# Shaping a nanobody against ferrous iron transport protein A

An arginine sits in a short loop between a strand and a helix of bacterial ferrous iron transport protein A, offering a positive charge at the end of a long, flexible arm. This target was paired with a nanobody, numbered here sequentially along its chain.

Target: MDATLTDLRSETAVLDPLPSRPTSLADLPTGQPARVREVRLPQAGSGHGHGAQLVLRLLEIGFVPGESVSVVAIGPGGREPLAVRVAGALFALRLHEAEHVLVEPL

Starting nanobody: QVQLVESGGGLVQPGGSLRLSCAASGSTSGLLEMGWYRQAPGEQRESVASMDNLGGAYYADSVKGRFTISRDNAKNTVALQMNSLKPEDTAVYYCHAYVFEGGGIVQYWGQGTQVTVSS

Structure prediction before any mutation:
């Protein structure tokens, strides 16, 4: 049997690498511009109702899909609070709040 | 510059209550968060409660359910209602603020107010 039956096209059903995991605002480097992708609910078994209040508060202040966002400063301890600029306004977020804001780095 | 002035400390029996108050004055346009730390003799200063400019409140585990932080944004004041006080709550309580200023986050501290819980 001649090697002409060997298909040079990849026969593997190996999927393309998955897209990069979504970046949360908590992981966004200081000064990196981004857009809000979504605000996700917390994954706590007992805290589900409190997660909805957090999501509503974040949406009310401007963390809506497509909105420009950046981390402009981090507190003296090097982790939190984050000073976050969104829709032209400045807010303090803790890491556990920022983790709920998924962003698309630009 | 921001100045923080506390009031409301004192001596109280176990199980009693106190209310601390703190007012911020000066250049408060960048005020991000106000709250309370405490320091007992020989210990590190620790966070007790804070409230950010979104209305989010944080409490140390040791005070949850007993202490309530509130904030009056119009007056730039923060208050700490301390109920069911225990001897281990004895400390100097400091008002604290994070302020966005000069491209970074700067901390400001009050002078401290003594809280003593003793039978």

All structures and outcomes were computed by comparing predicted interfaces, and none was measured.

At the start, that arginine, Arg94, formed a salt bridge with the nanobody's Glu33. The CDR2 loop lay against the target's Leu90–Leu93 strand and the helix carrying Arg57 and Ile61, while CDR3 covered Val72–Pro76, Pro81 and Ala83. Each mutant was built on the best design so far, the working design.

## 1. Glu33→Gln/Asn53→Val

The binder was modified through Glu33→Gln/Asn53→Val, and its predicted affinity held steady. Gln33 gave up the salt bridge to the target's Arg94 and only grazed Ala92. Val53 still touched Phe91 but could not hydrogen-bond to the backbone of Leu90 and Ala92. The contacts did not explain why these losses were tolerated. Neither substitution was kept.

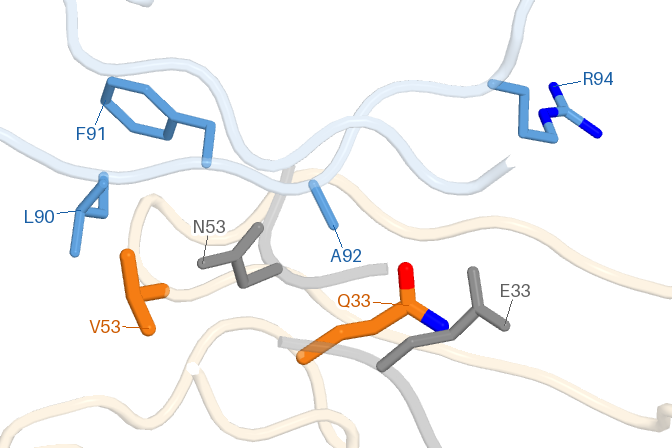
Glu33→Gln/Asn53→Val near the target's Leu90, Phe91, Ala92 and Arg94, with old side chains gray, new ones orange and target residues blue. The close-ups each come from a single predicted structure, whose polar contacts are dashed; the text goes by what most predictions agree on, which may be fewer bonds.

## 2. Asn53→Ser/Leu54→Gly

For Asn53→Ser/Leu54→Gly, predicted affinity declined from the working design, and no reliable pose emerged. The binder's Leu54 had rested on the target's Ile61, Phe91 and Leu93. Glycine offers no side chain to such a hydrophobic patch, a plausible cost, although Ser53 may have contributed.

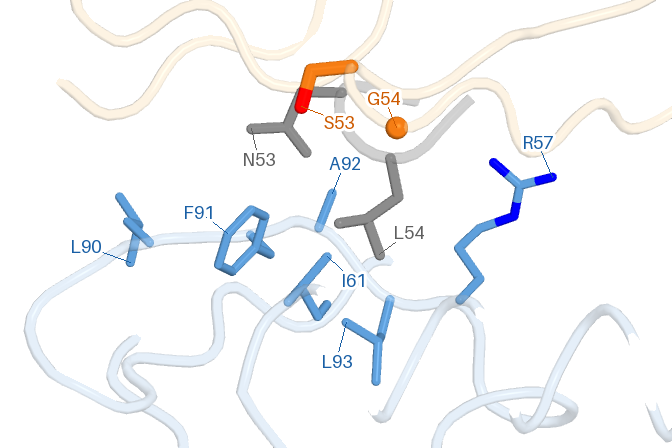
Asn53→Ser/Leu54→Gly laid onto the earlier pose, near the target's Arg57, Ile61 and Leu90–Leu93.

## 3. Asp52→Ile

As long as Asp52→Ile was included, the binder was predicted to outbind the working design by a wide margin. Asp52 had sat near the target's Glu97, two negative charges together. Isoleucine removed that pairing and packed on Ala92, while the binder's Leu54 gained packing against Arg57. Relieved repulsion and added hydrophobic contact probably both helped. This became the working design.

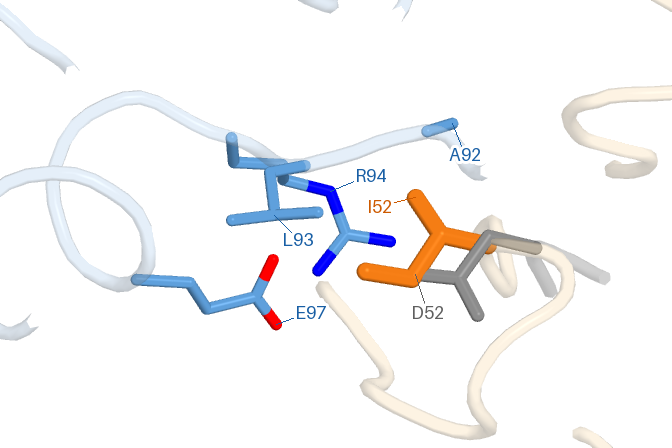
Asp52→Ile beside the target's Ala92, Leu93, Arg94 and Glu97.

## 4. Gly56→Tyr/Tyr58→Ile/Ile105→Leu

When Gly56→Tyr/Tyr58→Ile/Ile105→Leu was assessed, the binder underperformed the working design in the prediction. Tyr56 reached the target's His96 and Glu97, where glycine had made no steady contact, and Ile58 leaned on Arg94 as tyrosine had. Leu105 lost isoleucine's contact with Gly75. No single substitution could be blamed.

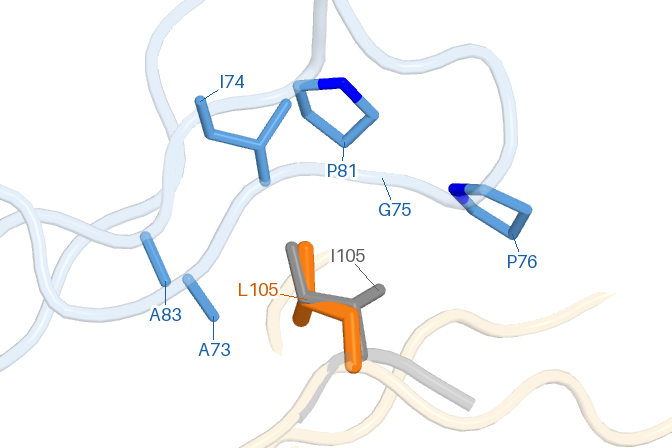
Ile105→Leu against the target's Ala73–Pro76, Pro81 and Ala83.

## 5. Leu54→Ala/Gly56→Arg/Tyr98→Phe

With Leu54→Ala/Gly56→Arg/Tyr98→Phe in place, the modelled binding was far weaker. Ala54 kept the backbone hydrogen bond to the target's Arg57 and touched Ile61, but no longer packed on Arg57 or Leu93. Arg56 gained a salt bridge to Glu97 and contact with the target's own Leu54, and Phe98 stayed on Pro76 and Pro81. Lost hydrophobic packing may have outweighed the new charge pair.

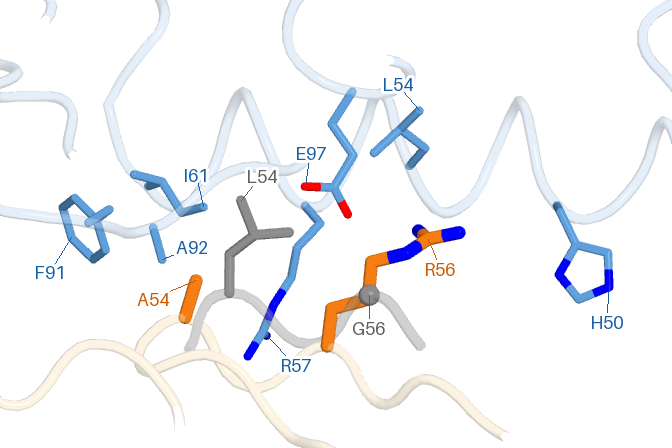
Leu54→Ala/Gly56→Arg near the target's Leu54, Arg57, Ile61, Phe91 and Glu97.

## 6. Ile105→Met

Changing the binder through Ile105→Met left its computed affinity about level. Methionine covered the same target residues as isoleucine, Ala73–Gly75, Pro81 and Ala83, with small shifts elsewhere. A flexible hydrophobic chain of similar size apparently suited this surface equally well. Ile105 stayed.

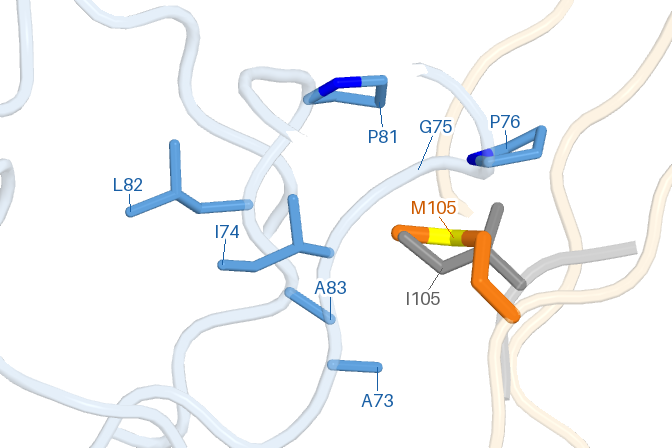
Ile105→Met against the target's Ala73–Pro76 and Pro81–Ala83.

## 7. Phe100→Trp/Ile105→Tyr

The entry for Phe100→Trp/Ile105→Tyr was a steep decline in predicted affinity. Phe100 had packed on the target's Val72, Ala73 and Leu90, next to the patch under Ile105. The mutant had no trustworthy pose, so crowding by two larger side chains remained only a guess.

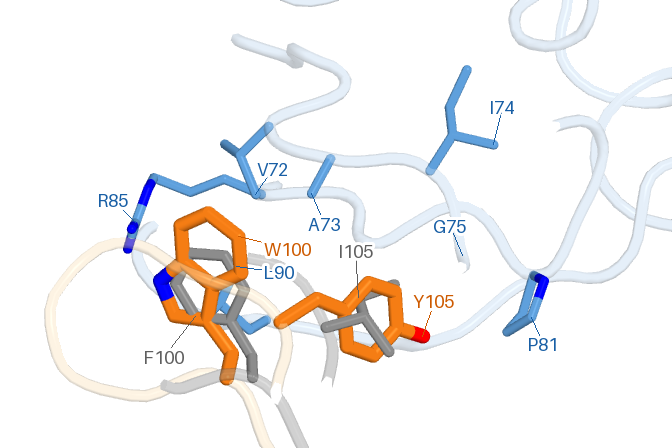
Phe100→Trp/Ile105→Tyr with the target's Val72–Gly75, Pro81, Arg85 and Leu90.

## 8. Leu54→Asn

Carrying Leu54→Asn, the binder was expected to fall far short of the working design. Leucine had packed on the target's Arg57, Ile61 and Leu93; asparagine made no steady contact, and the nanobody adopted a different pose. The two are similar in size, which suggested that this position needed hydrophobic character.

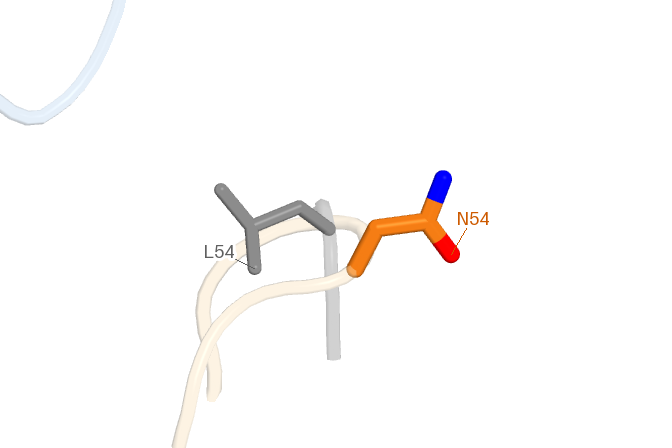
Leu54→Asn with the old binder laid onto the new pose, where no target residue is close enough to be drawn.

## 9. Leu54→Met/Tyr58→Glu

Assessed with Leu54→Met/Tyr58→Glu, the binder was predicted to outperform the working design. Met54 kept leucine's contacts and also reached the target's Leu58. Where Tyr58 had simply packed on Arg94, glutamate added a salt bridge to it and a hydrogen bond to His96, despite lying near Glu97. Either substitution could have helped, and both were carried forward.

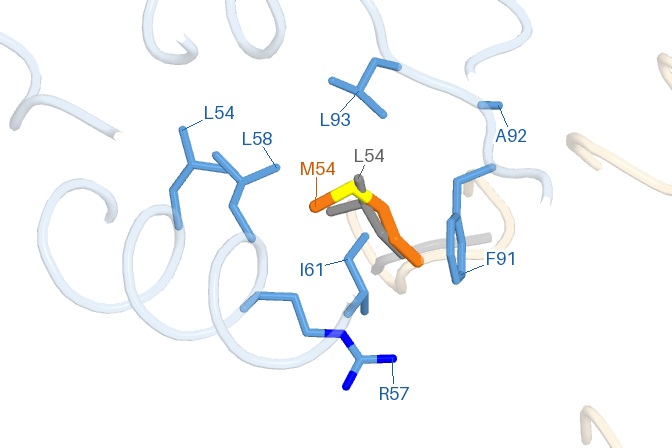
Leu54→Met among the target's Arg57, Leu58, Ile61, Phe91 and Leu93.

## 10. Ile105→Trp

With Ile105→Trp in place, the target was engaged far less well in the prediction. Tryptophan retained isoleucine's contacts, added the target's Leu82 and Ala92, and hydrogen-bonded to the backbone of Pro81. The contacts alone did not explain the drop, though the bulky ring may have fitted poorly.

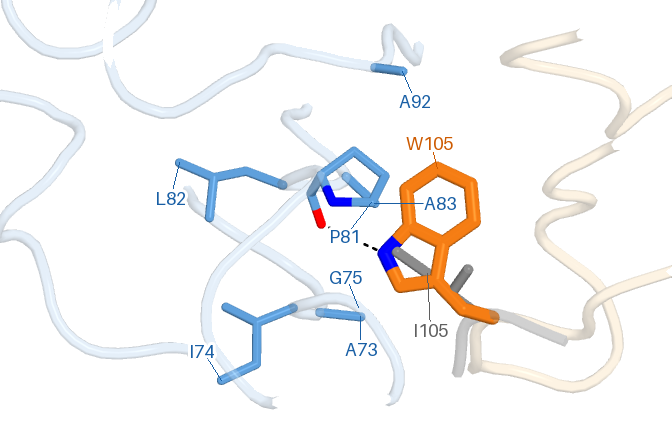
Ile105→Trp against the target's Ala73–Gly75, Pro81–Ala83 and Ala92.

## 11. Gly56→Asp/Ile105→Phe

The binder was altered through Gly56→Asp/Ile105→Phe, and its predicted affinity fell. Asp56 kept glycine's backbone hydrogen bond to the target's Arg94 and added a salt bridge, but brought another negative charge near Glu97. Phe105 traded contact with Pro76 for Leu82. Repulsion, aromatic bulk or both may have been responsible.

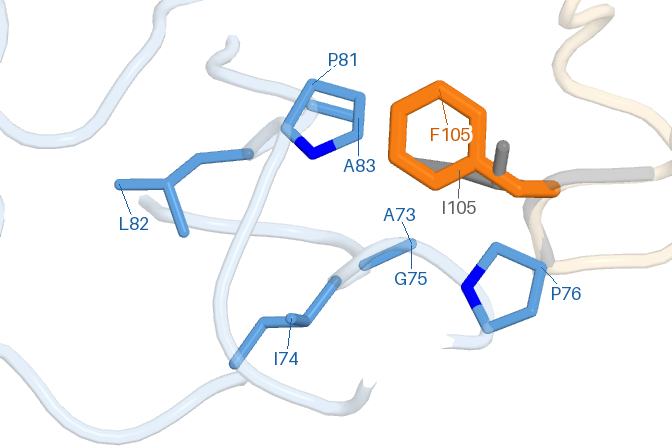
Ile105→Phe against the target's Ala73–Pro76 and Pro81–Ala83.

## 12. Leu32→Val

For Leu32→Val, computed affinity dropped sharply from the working design. In CDR1, leucine had packed on the target's Leu90 and Ala92, whereas the shorter valine scarcely reached Leu90. The binder's Met54 also lost its backbone hydrogen bond to Arg57, suggesting that leucine's reach helped seat CDR2 as well.

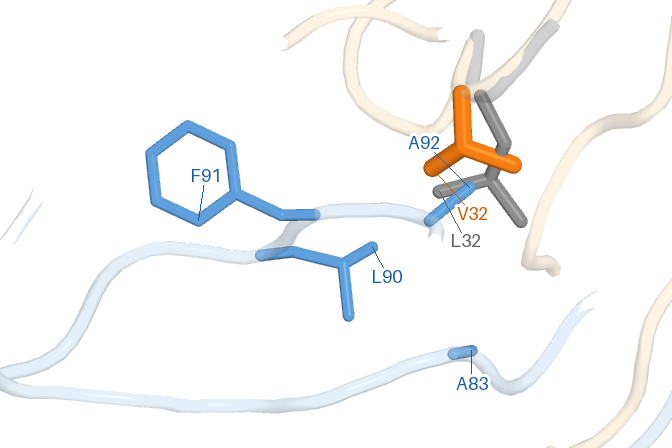
Leu32→Val near the target's Ala83 and Leu90–Ala92.

## 13. Glu58→Met

Once Glu58→Met was included, the binder was predicted to trail the working design by a long way. Methionine still packed on the target's Arg94 but lost the salt bridge and all contact with His96, and the binder's Ile52 slipped off Arg94. Glutamate's polar bonds seemed well worth its proximity to Glu97.

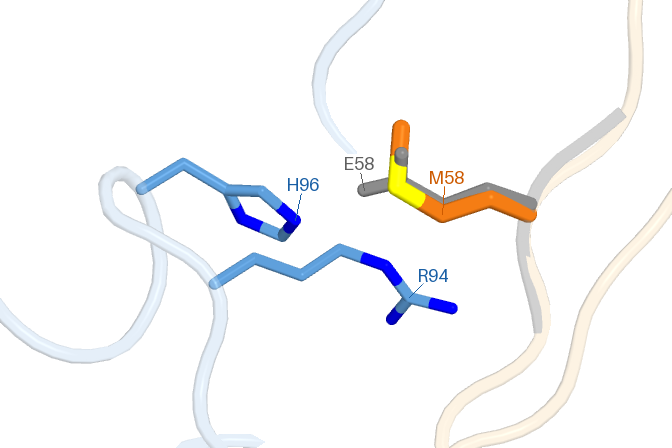
Glu58→Met beside the target's Arg94 and His96.

## 14. Asn53→Ser/Glu58→Gln

On assessment of Asn53→Ser/Glu58→Gln, the modelled binder greatly underperformed the working design. Ser53 hydrogen-bonded to the backbone of the target's Ala92 but no longer to Leu90. Gln58 offered Arg94 a hydrogen bond in place of the salt bridge and lost His96, while the binder's Ile52 and Gly56 also let go of Arg94. This fitted a need for charge at position 58, though serine's share was unknown.

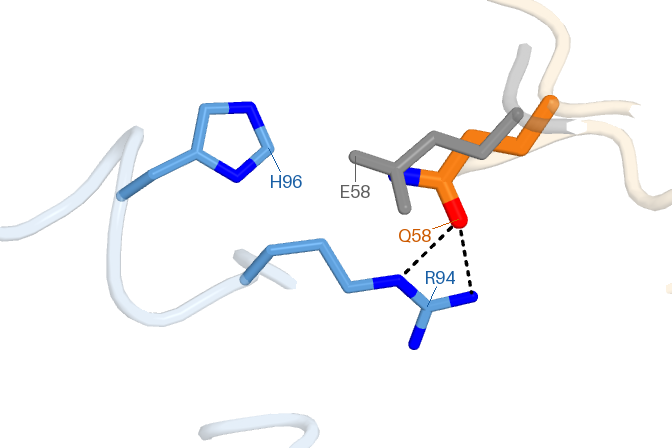
Glu58→Gln beside the target's Arg94 and His96.

## 15. Ile52→Tyr/Gly56→Ile/Phe100→Tyr

With Ile52→Tyr/Gly56→Ile/Phe100→Tyr in place, the target was predicted to be engaged better. Tyr52 extended isoleucine's packing on the target's Ala92 and Arg94 to Pro81 and Leu93. Ile56 kept the backbone hydrogen bond to Arg94 and added packing on Arg57, while Tyr100 matched phenylalanine's contacts. Broader CDR2 packing was a plausible cause, but no substitution was isolated. All three were kept.

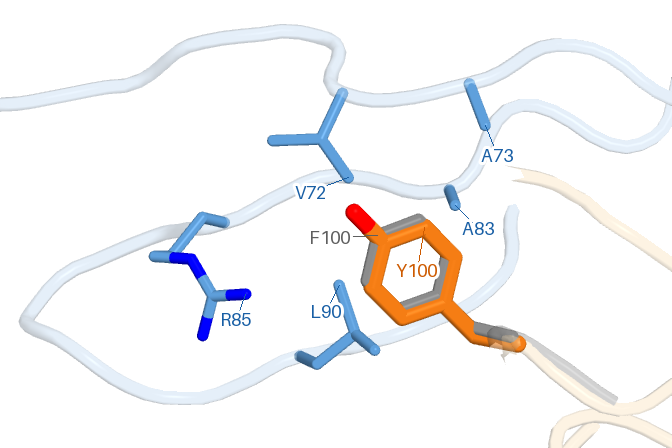
Phe100→Tyr near the target's Val72, Ala73, Ala83, Arg85 and Leu90.

## 16. Tyr52→Val/Met54→Val/Gly104→Phe

Modified through Tyr52→Val/Met54→Val/Gly104→Phe, the binder lost much of its predicted affinity. Val52 touched only the target's Ala92, and Val54 lost Leu58 and Leu93. Phe104 found no steady contact where glycine had brushed Ala73. The binder's Glu33 regained its salt bridge to Arg94, but this apparently could not offset the thinner packing.

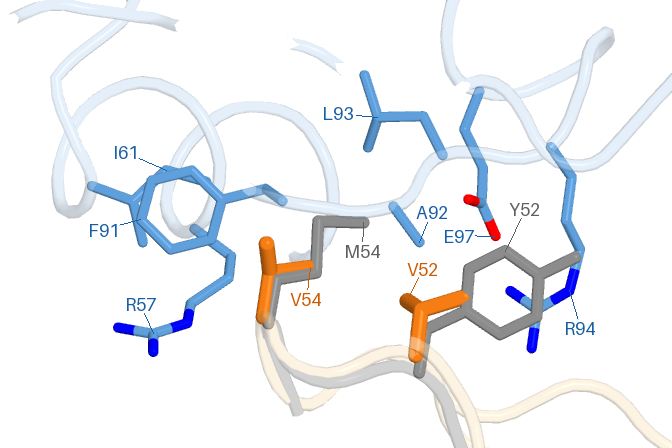
Tyr52→Val/Met54→Val near the target's Arg57, Ile61, Phe91–Arg94 and Glu97.

## What this target wants

The best design was mutant 15, carrying Asp52→Tyr/Leu54→Met/Gly56→Ile/Tyr58→Glu/Phe100→Tyr relative to the start. Its interface was modelled with confidence, and it was predicted to bind far better than the starting nanobody.

Final nanobody: QVQLVESGGGLVQPGGSLRLSCAASGSTSGLLEMGWYRQAPGEQRESVASMYNMGIAEYADSVKGRFTISRDNAKNTVALQMNSLKPEDTAVYYCHAYVYEGGGIVQYWGQGTQVTVSS

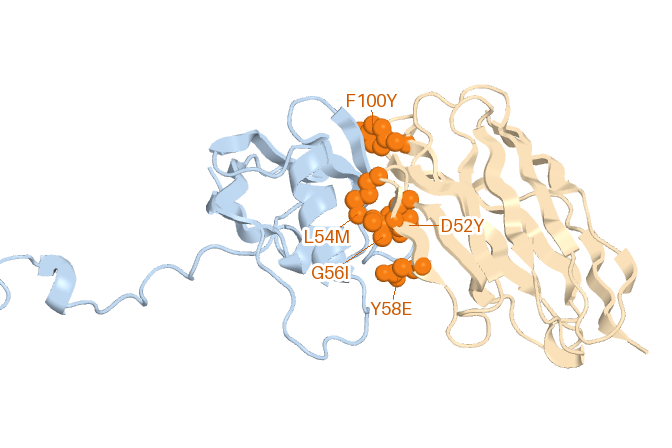
The final complex, with the target pale blue, the binder pale orange and side chains that differ from the start as orange spheres.

The predictions favored an interface centred on CDR2. Binder position 52 did best with a sizeable uncharged side chain over the target's Ala92, and position 54 with leucine or methionine against Ile61 and Leu93. Position 58 favored glutamate, paired with the target's Arg94 and His96. The binder's Asn53 bonded to the target's backbone and Ile56 packed on Arg57, though neither was tested alone.

Around that core, the predictions favored leucine's reach at binder position 32 and isoleucine or methionine at 105, with phenylalanine or tyrosine serving at 100. They argued against aspartate at 52, small or polar residues at 54, neutralizing Glu58 and placing aromatic rings at 105, where even added contacts came with weaker predicted binding.